# Side-chain swaps in a nanobody against ribosomal protein bL21

The starting design was a 124-residue nanobody modelled against the large ribosomal subunit protein bL21 of Pseudomonas aeruginosa. Every structure and every effect on binding described here came from computation, not from experiment.

Target sequence: MYAVIVTGGKQHKVTEGEFLKVEKLDVATGEAIDFDRVLLVANGEDVKIGLPVVEGAKVTAEVVSHGRHDKVRIIKFRRRKHHMKRQGHRQWFTEIKITGIQA

Starting nanobody: EVQLLESGGGEVQPGGSLRLSCAASGFTISTSLVSWYRQAPGKQREWVSIINQEALIAYAESVKGRFTISRDNAKNTLYLQMSSLRAEDTAVYYCARWTSPGSVTVSDTSNLYWGQGTLVTVKP

Here is the predicted structure of the unmutated complex.
């Protein structure tokens, strides 16, 4: 059984018990959160798909942690000059554990 | 007037490929929930694949990895690319459009507008 949810403007395919990182959520570590923007719920051959959302569907999760993504280092070389510059693009994320999928 | 016209069916050997088309008129495919179903001789009509207006796609387990649903918005046409065809894929394939707002369950066929179907025969 899996669902597709939208959070932080991104779609995530999720299953119960799965851990994933999503766009930062303003919810304390250890607290529960509900996602009600569910685009699809599949239980074997029993598929519900939304226009755009599945009415009454909910995915429940628990907040595990908050953090920042590692910096992405970009190296540029030029023929006459070598200049190594540290470029970081750090986004905050929230790690969650999926606790349930309700259709 | 809403119309769905399937084409591209025919005979093919096992392992072969076909592309089905469903030309739509009277509504816009890109803003609709549209699907493929099939009916083998002596069996109930079964769901194959579906695509919604957000281009979210799902497949029946029996066709996953072998069939690809797609659409061409400029031609207002739905497609089903079938590959690695097997004898059990022999059926009349139907294009269908949902008329209900909100969400749908693919096994509930009570609110579908159906095309006339196109026959696919996979010869042993």
């Amino acid at each position: 059984m899996y669902a597709v949810i939208v959070t932080g403007g991104k779609q995530h395919k999720v299953t119960e018990g799965e851990f994933l990182k999503v766009e930062k959520l303003d919810v304390a570590t250890g607290e529960a959160i509900d996602f009600d923007r569910v685009l699809l719920v599949a239980n074997g051959e029993d598929v519900k798909i939304g226009l755009p959302v599945v009415e009454g569907a909910k995915v429940t999760a628990e907040v595990v942690s908050h953090g920042r993504h590692d910096k992405v280092r970009i190296i540029k070389f030029r023929r006459r000059k070598h200049h190594m510059k540290r470029q970081g693009h750090r986004q905050w994320f929230t790690e969650i554990k999926i606790t349930g999928i309700q259709a | 007037e809403v119309q769905l016209l399937e084409s591209g069916g025919g005979e093919v050997q096992p392992g072969g490929s076909l592309r089905l088309s469903c030309a739509a008129s009277g509504f816009t495919i890109s803003t609709s929930l549209v699907s493929w179903y099939r009916q083998a001789p002596g069996k109930q009509r079964e769901w194959v694949s579906i695509i919604n207006q957000e281009a979210l796609i799902a497949y029946a387990e029996s066709v996953k990895g072998r069939f690809t649903i797609s659409r061409d918005n400029a031609k207002n046409t739905l497609y089903l690319q079938m590959s690695s065809l097997r004898a059990e894929d022999t059926a009349v394939y139907y294009c269908a459009r949902w008329t209900s707002p909100g969400s749908v369950t693919v096994s509930d066929t009570s609110n579908l507008y159906w095309g006339q179907g196109t026959l696919v025969t996979v010869k042993p």

Residues are numbered sequentially along each chain, not by an antibody scheme.

The nanobody's CDR3 lay along a target strand and the loop after it, with V106, V104 and G102 pairing backbone to backbone with target V47, I49 and L51, respectively. Beside them, S103 rested on target V54, and T105 on target K48.

The rest was largely hydrophobic. Binder L33, I50 and N52 gathered around target I49, with N52 also hydrogen-bonding to the backbone of target G50. Binder L33 and Q53 met target L51, framework W47 covered target V47, and L56 reached target V4, L39, L40 and I49. Each trial began from the best design so far, called the template.

## Trial 1: L56→F + P101→G + N111→L

As a result of L56→F + P101→G + N111→L, predicted affinity toward the target fell. In the template, L56 in CDR2 sat against a hydrophobic patch, while in CDR3, P101 only grazed target L51 and N111 had no stable partner. The variant could not be placed reliably. A phenyl ring may have crowded the patch, but the three swaps could not be judged separately, and none was kept.

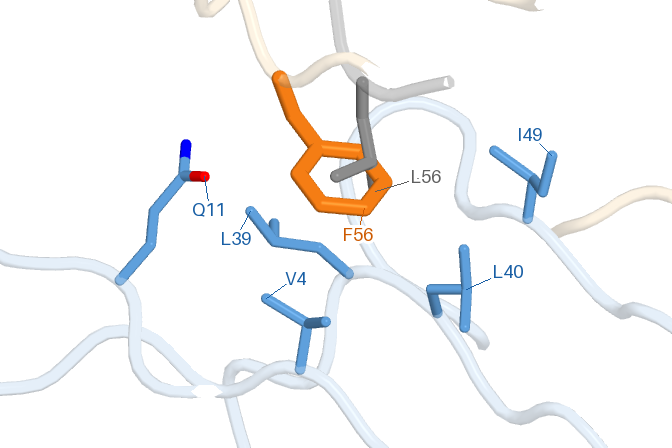
L56→F near target V4, L39, L40 and I49, with the old side chain in gray, the new one in orange and target residues in blue. These views use one predicted model apiece and draw its polar contacts as dashes; the text goes by what most predictions agree on, which may be fewer bonds.

## Trial 2: I29→V

Judged against the template, the I29→V variant's modelled hold was neither firmer nor looser. This CDR1 position made no lasting target contact with either side chain, which probably explains why a methyl group could be spared. Elsewhere, binder Q53 lost its packing against target L51 at no evident cost. The template kept I29.

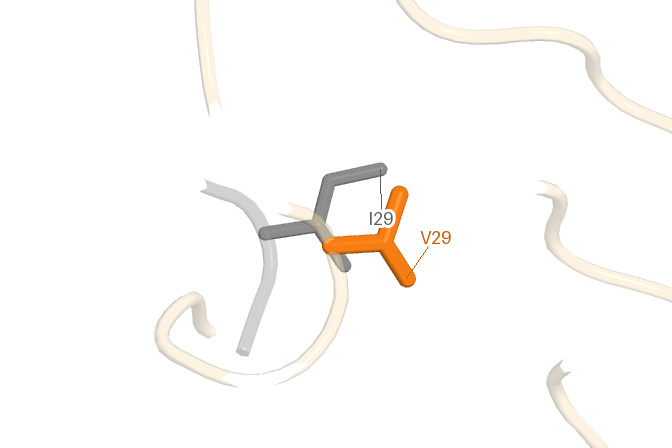
I29→V, with no target residue near enough to be drawn.

## Trial 3: V106→I

Honestly, the V106→I mutant looked like a step backward in the prediction. Binder V106 had engaged target V47 through both backbone and side chain, and with isoleucine no dependable binding arrangement emerged. Paired backbones hold their side chains at close quarters, so even one extra carbon may have been too much. Valine stayed.

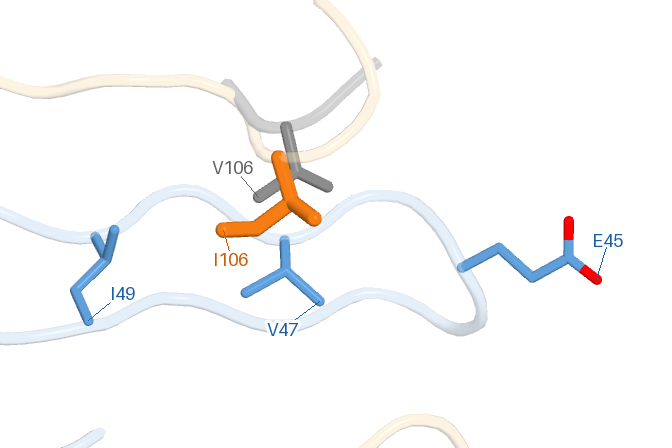
V106→I beside target E45, V47 and I49.

## Trial 4: L33→I

L33→I left the nanobody an equally good binder, as computed. Both isomers packed from CDR1 against target I49 and L51, suggesting that this hydrophobic surface accepted either branching pattern. A hydrogen bond appeared between binder S107 and target D46 without a net benefit, and the swap was not carried forward.

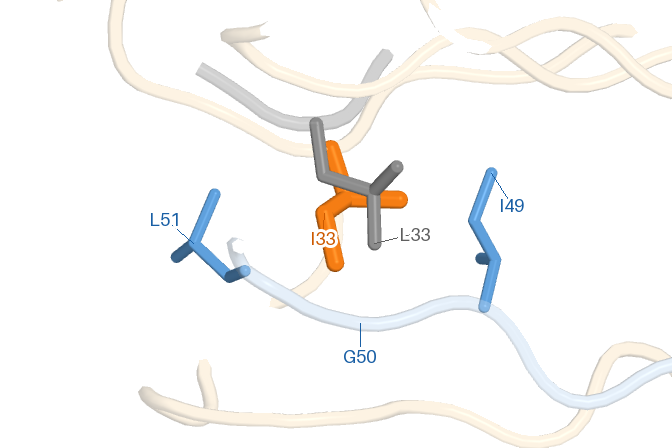
L33→I facing target I49, G50 and L51.

## Trial 5: P101→V

For the P101→V variant, binding was predicted to deteriorate. The proline had only brushed target L51, and the variant gave no trustworthy complex, so the contacts did not explain the loss. An effect on the shape of CDR3 was one possibility. The starting design remained the template.

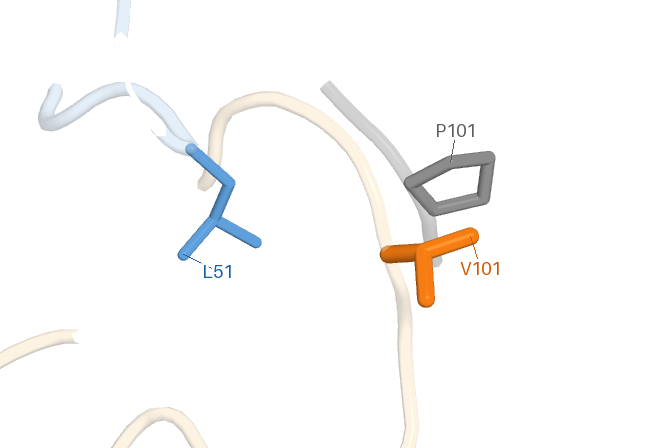
P101→V next to target L51.

## Trial 6: L56→V

The swap was L56→V, and the modelled hold became slightly tighter. Valine kept the packing against target V4, L39 and L40 but no longer reached I49. Meanwhile, binder Q53 gained packing with target P52, binder E54 a backbone hydrogen bond with target Q11, and binder S103 contact with target K48. The shorter side chain may have let CDR2 settle closer. This variant became the template.

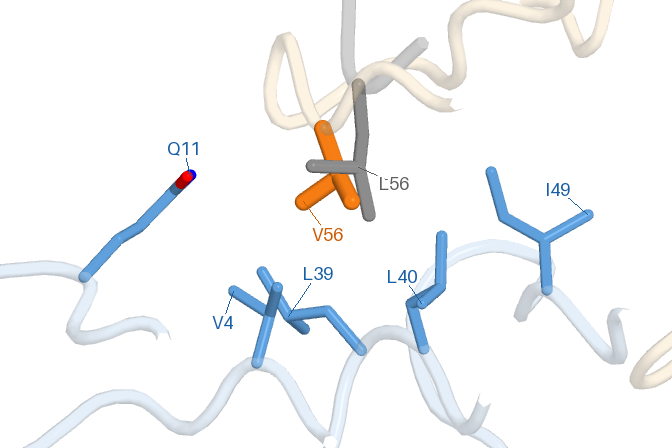
L56→V among target V4, Q11, L39, L40 and I49.

## Trial 7: V56→I + P101→M + S103→Y

With V56→I + P101→M + S103→Y, some computed affinity was lost. I56 touched target I49 but gave up V4, M101 stayed at the fringe of target L51, and Y103 met target K48 and V54 as serine had. The newly gained contacts with target P52 and Q11 disappeared, and binder K64 came near the like charge of target K13. The added bulk may have shifted the nanobody, though no single swap could be blamed. All three were dropped.

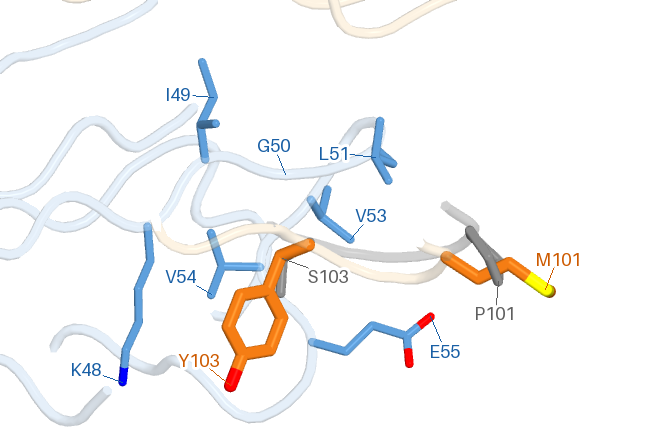
S103→Y and P101→M, with target residues including K48, L51 and V54.

## Trial 8: V106→W

Against the template, the V106→W variant's predicted hold was far looser. Valine had sat on target V47 within the paired strand, whereas the tryptophan variant found no convincing placement. Together with the isoleucine result, this suggested a tight space in which the penalty grew with side-chain size. The template was unchanged.

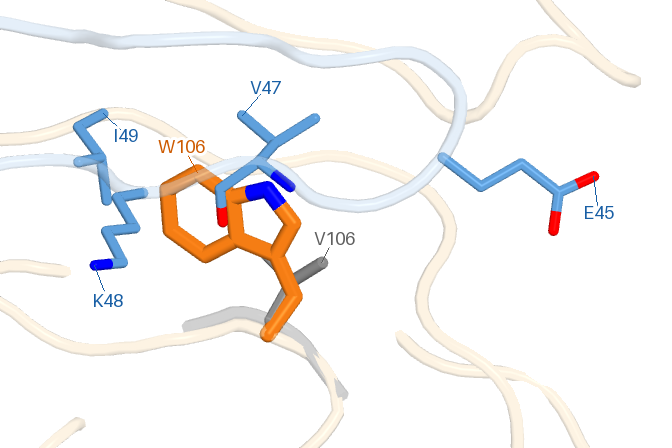
V106→W beside target E45, V47, K48 and I49.

## Trial 9: S103→A

The S103→A mutant looked like a wash in the calculation. Alanine kept this CDR3 position against target V54 and lost the contact with target K48. Apparently neither that contact nor the serine hydroxyl contributed much. The template retained S103.

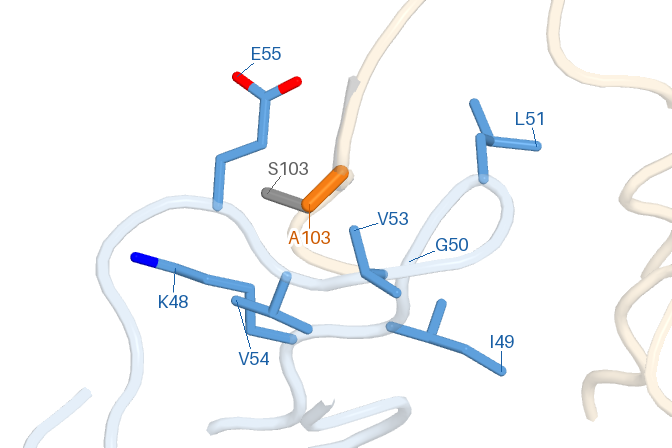
S103→A, with target residues including K48, V53 and V54.

## Trial 10: L33→E + Q53→Y + E54→S

L33→E + Q53→Y + E54→S left the nanobody a far weaker predicted binder. In the template, L33 lay on target I49 and L51, and Q53 on target L51 and P52. Binder E54 formed a salt bridge with target R37, packed against L39 and made the backbone hydrogen bond with Q11.

The variant's position was too uncertain to read new contacts. A charge on a hydrophobic surface, a large ring against the target loop and the removal of a salt bridge were all plausible costs, but their shares were unknown. None of the swaps was kept.

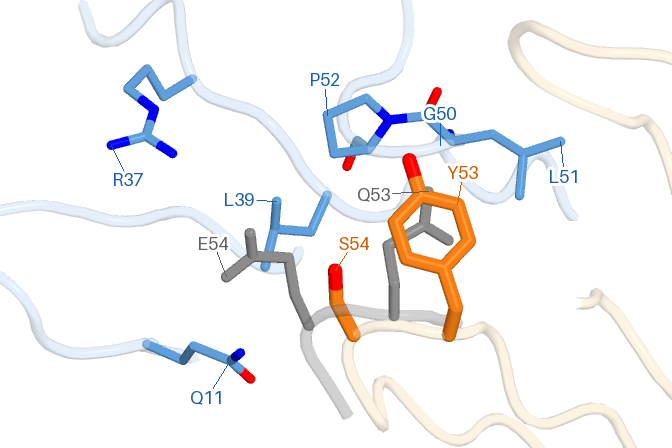
Q53→Y and E54→S near target Q11, R37, L39, L51 and P52.

## Trial 11: E54→D

For the E54→D variant, binding was expected to worsen. Aspartate preserved the charge and the backbone hydrogen bond with target Q11, but lost the salt bridge to R37 and the packing against L39. Being one methylene shorter, it probably could not reach them from where CDR2 sat. Binder Q53 also let go of target P52, and binder S103 of target K48. Glutamate stayed.

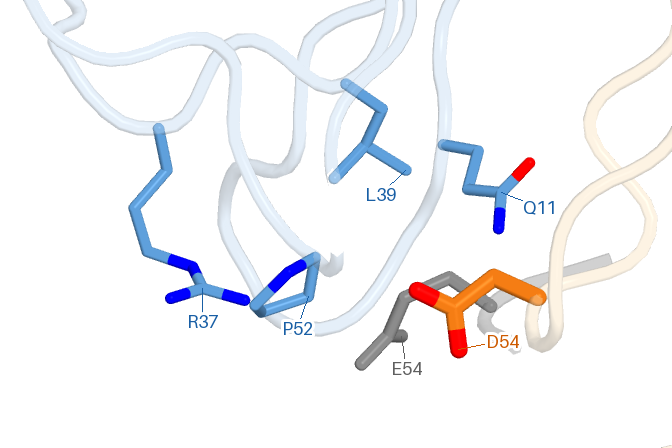
E54→D with target Q11, R37, L39 and P52.

## Trial 12: Q53→W

The swap was Q53→W, and the computed hold became far looser. Glutamine had lain against L51 and P52 in the target loop, and with tryptophan the complex could not be modelled with any certainty. A large, rigid indole probably did not fit between CDR2 and that loop. The swap was discarded.

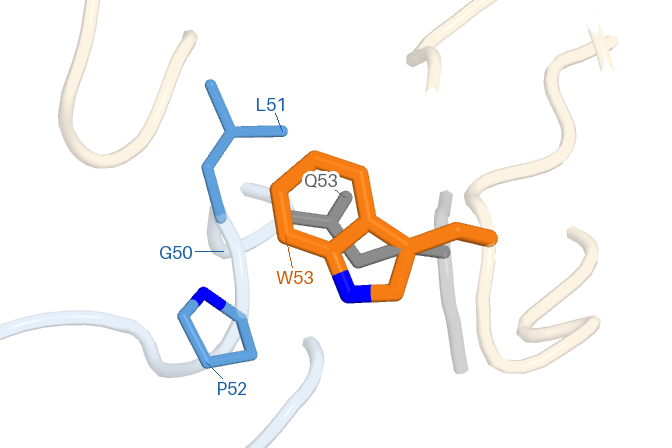
Q53→W facing target G50, L51 and P52.

## Trial 13: S100→Y

As a result of S100→Y, predicted affinity was neither gained nor lost. Serine and tyrosine both only skimmed target L51, so this CDR3 position seemed to have room for a ring but little for it to grip. The template stayed as it was.

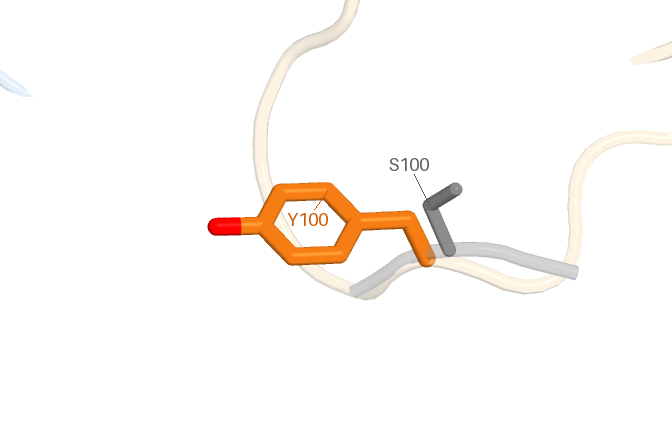
S100→Y, with no target residue close enough to appear.

## Trial 14: L33→I + Q53→S + S103→A

Judged against the template, the L33→I + Q53→S + S103→A variant's modelled hold was far firmer. I33 maintained the packing against target I49 and L51, S53 only grazed target L51 and P52, and A103 kept target V54 while losing K48. Added contact at these positions therefore did not explain the gain.

L33→I and S103→A had each been neutral alone, the former on an earlier template. That hinted at relief of crowding at position 53, consistent with the tryptophan result. However, Q53→S was never tried alone, and the swaps may have acted together. All three entered the template, joining V56.

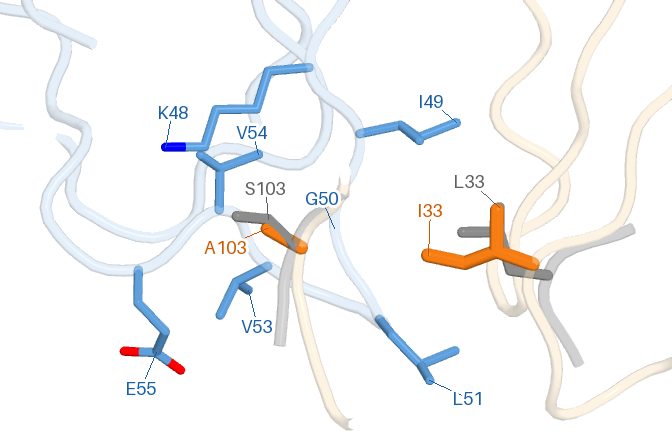
S103→A and L33→I, with target residues including K48, I49, L51 and V54.

## Trial 15: V56→A

The V56→A mutant looked like an improvement in the prediction. In this template, valine touched target V4, L39, L40 and I49, whereas alanine touched only L39. Once again, shortening this side chain helped despite reducing its own packing, perhaps because the surrounding interface could seat more comfortably. A56 was carried forward.

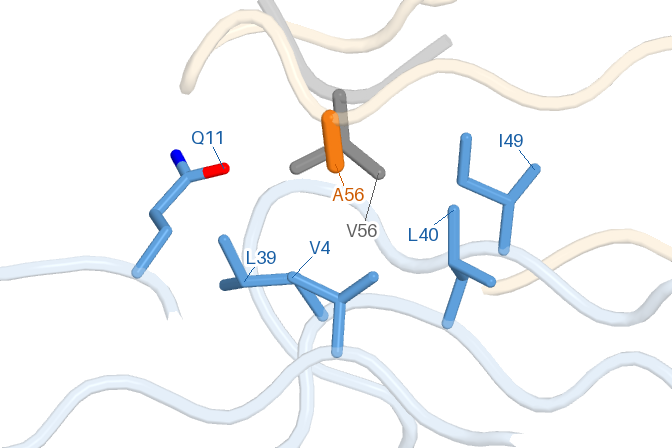
V56→A near target V4, L39, L40 and I49.

## Trial 16: T105→Y

T105→Y left the nanobody about as good a binder in the model. Threonine, in the paired stretch of CDR3, now made only glancing contact with target D46, V47 and K48. Tyrosine packed against D46 and K48, but covering charged side chains that are readily solvated may have earned little. The swap was not adopted.

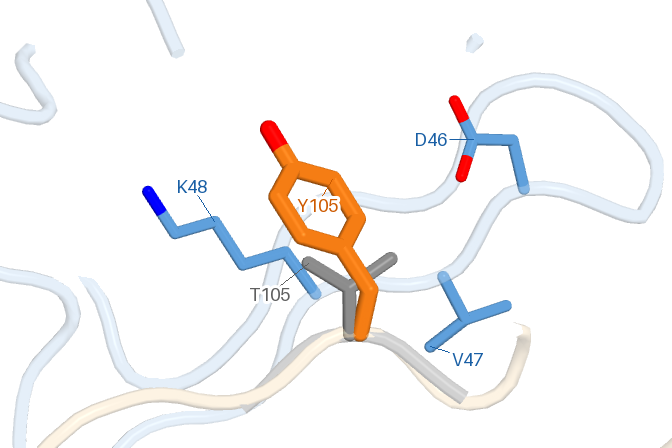
T105→Y alongside target D46, V47 and K48.

## Trial 17: E54→D

For the E54→D variant of the current template, predicted binding persisted essentially unchanged. Aspartate again lost the packing against target L39, but this time it kept the salt bridge with R37, along with the Q11 hydrogen bond and packing against P52. The swaps adopted since trial 11 may have brought the arginine within reach of the shorter acid. The template kept E54.

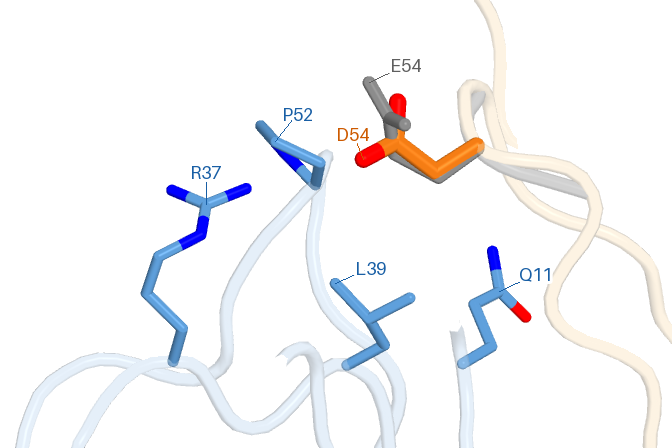
E54→D among target Q11, R37, L39 and P52.

## Trial 18: P101→K

The swap was P101→K, and the computed hold was neither tighter nor looser. Lysine, like proline, hardly met target L51. Framework E61 lost its backbone hydrogen bond and packing with target E45, perhaps cheaply because both residues are acidic. Proline was thus not essential, and valine's earlier cost may have reflected its β-branching or the different template. P101 stayed.

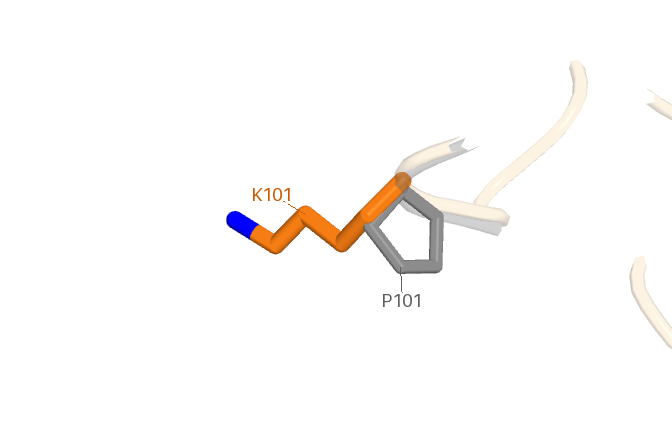
P101→K, with no target residue near enough to be shown.

## The best design and what the target wants

The best design was the template from trial 15, carrying L33→I + Q53→S + L56→A + S103→A relative to the start. It was predicted to bind far better than the starting nanobody, and its interface was modelled with confidence.

Final nanobody: EVQLLESGGGEVQPGGSLRLSCAASGFTISTSIVSWYRQAPGKQREWVSIINSEAAIAYAESVKGRFTISRDNAKNTLYLQMSSLRAEDTAVYYCARWTSPGAVTVSDTSNLYWGQGTLVTVKP

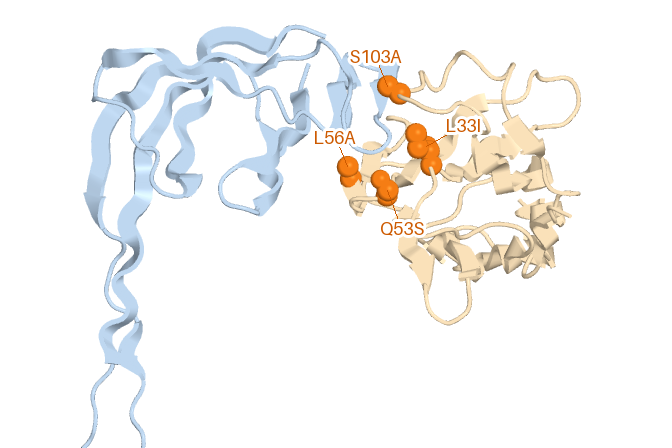
The whole final complex, with the target in pale blue, the nanobody in pale orange and the side chains that differ from the start as orange spheres.

The predictions favored a binder that paired its backbone with the target strand, V104 with target I49 and V106 with target V47, and covered the adjoining hydrophobic surface. Binder W47 and A58 lay on target V47, while I33, I50 and N52 surrounded target I49, with N52 also hydrogen-bonding to the target backbone at G50 and P52. On the binder, position 106 did best with valine, and position 33 accepted leucine or isoleucine. Position 54 suited an acid able to reach target R37, which glutamate did in both settings where it was compared with aspartate.

Around that core, the predictions favored small binder side chains: alanine at 56 and, as part of a combination, serine at 53 and alanine at 103. Tyrosine at 100 or 105 and lysine at 101 were tolerated without benefit. The swaps to avoid were larger side chains at 106, tryptophan at 53 and valine at 101. Less certainly, since they appeared only in combinations, the predictions also argued against a charge at 33 and aromatic bulk at 56.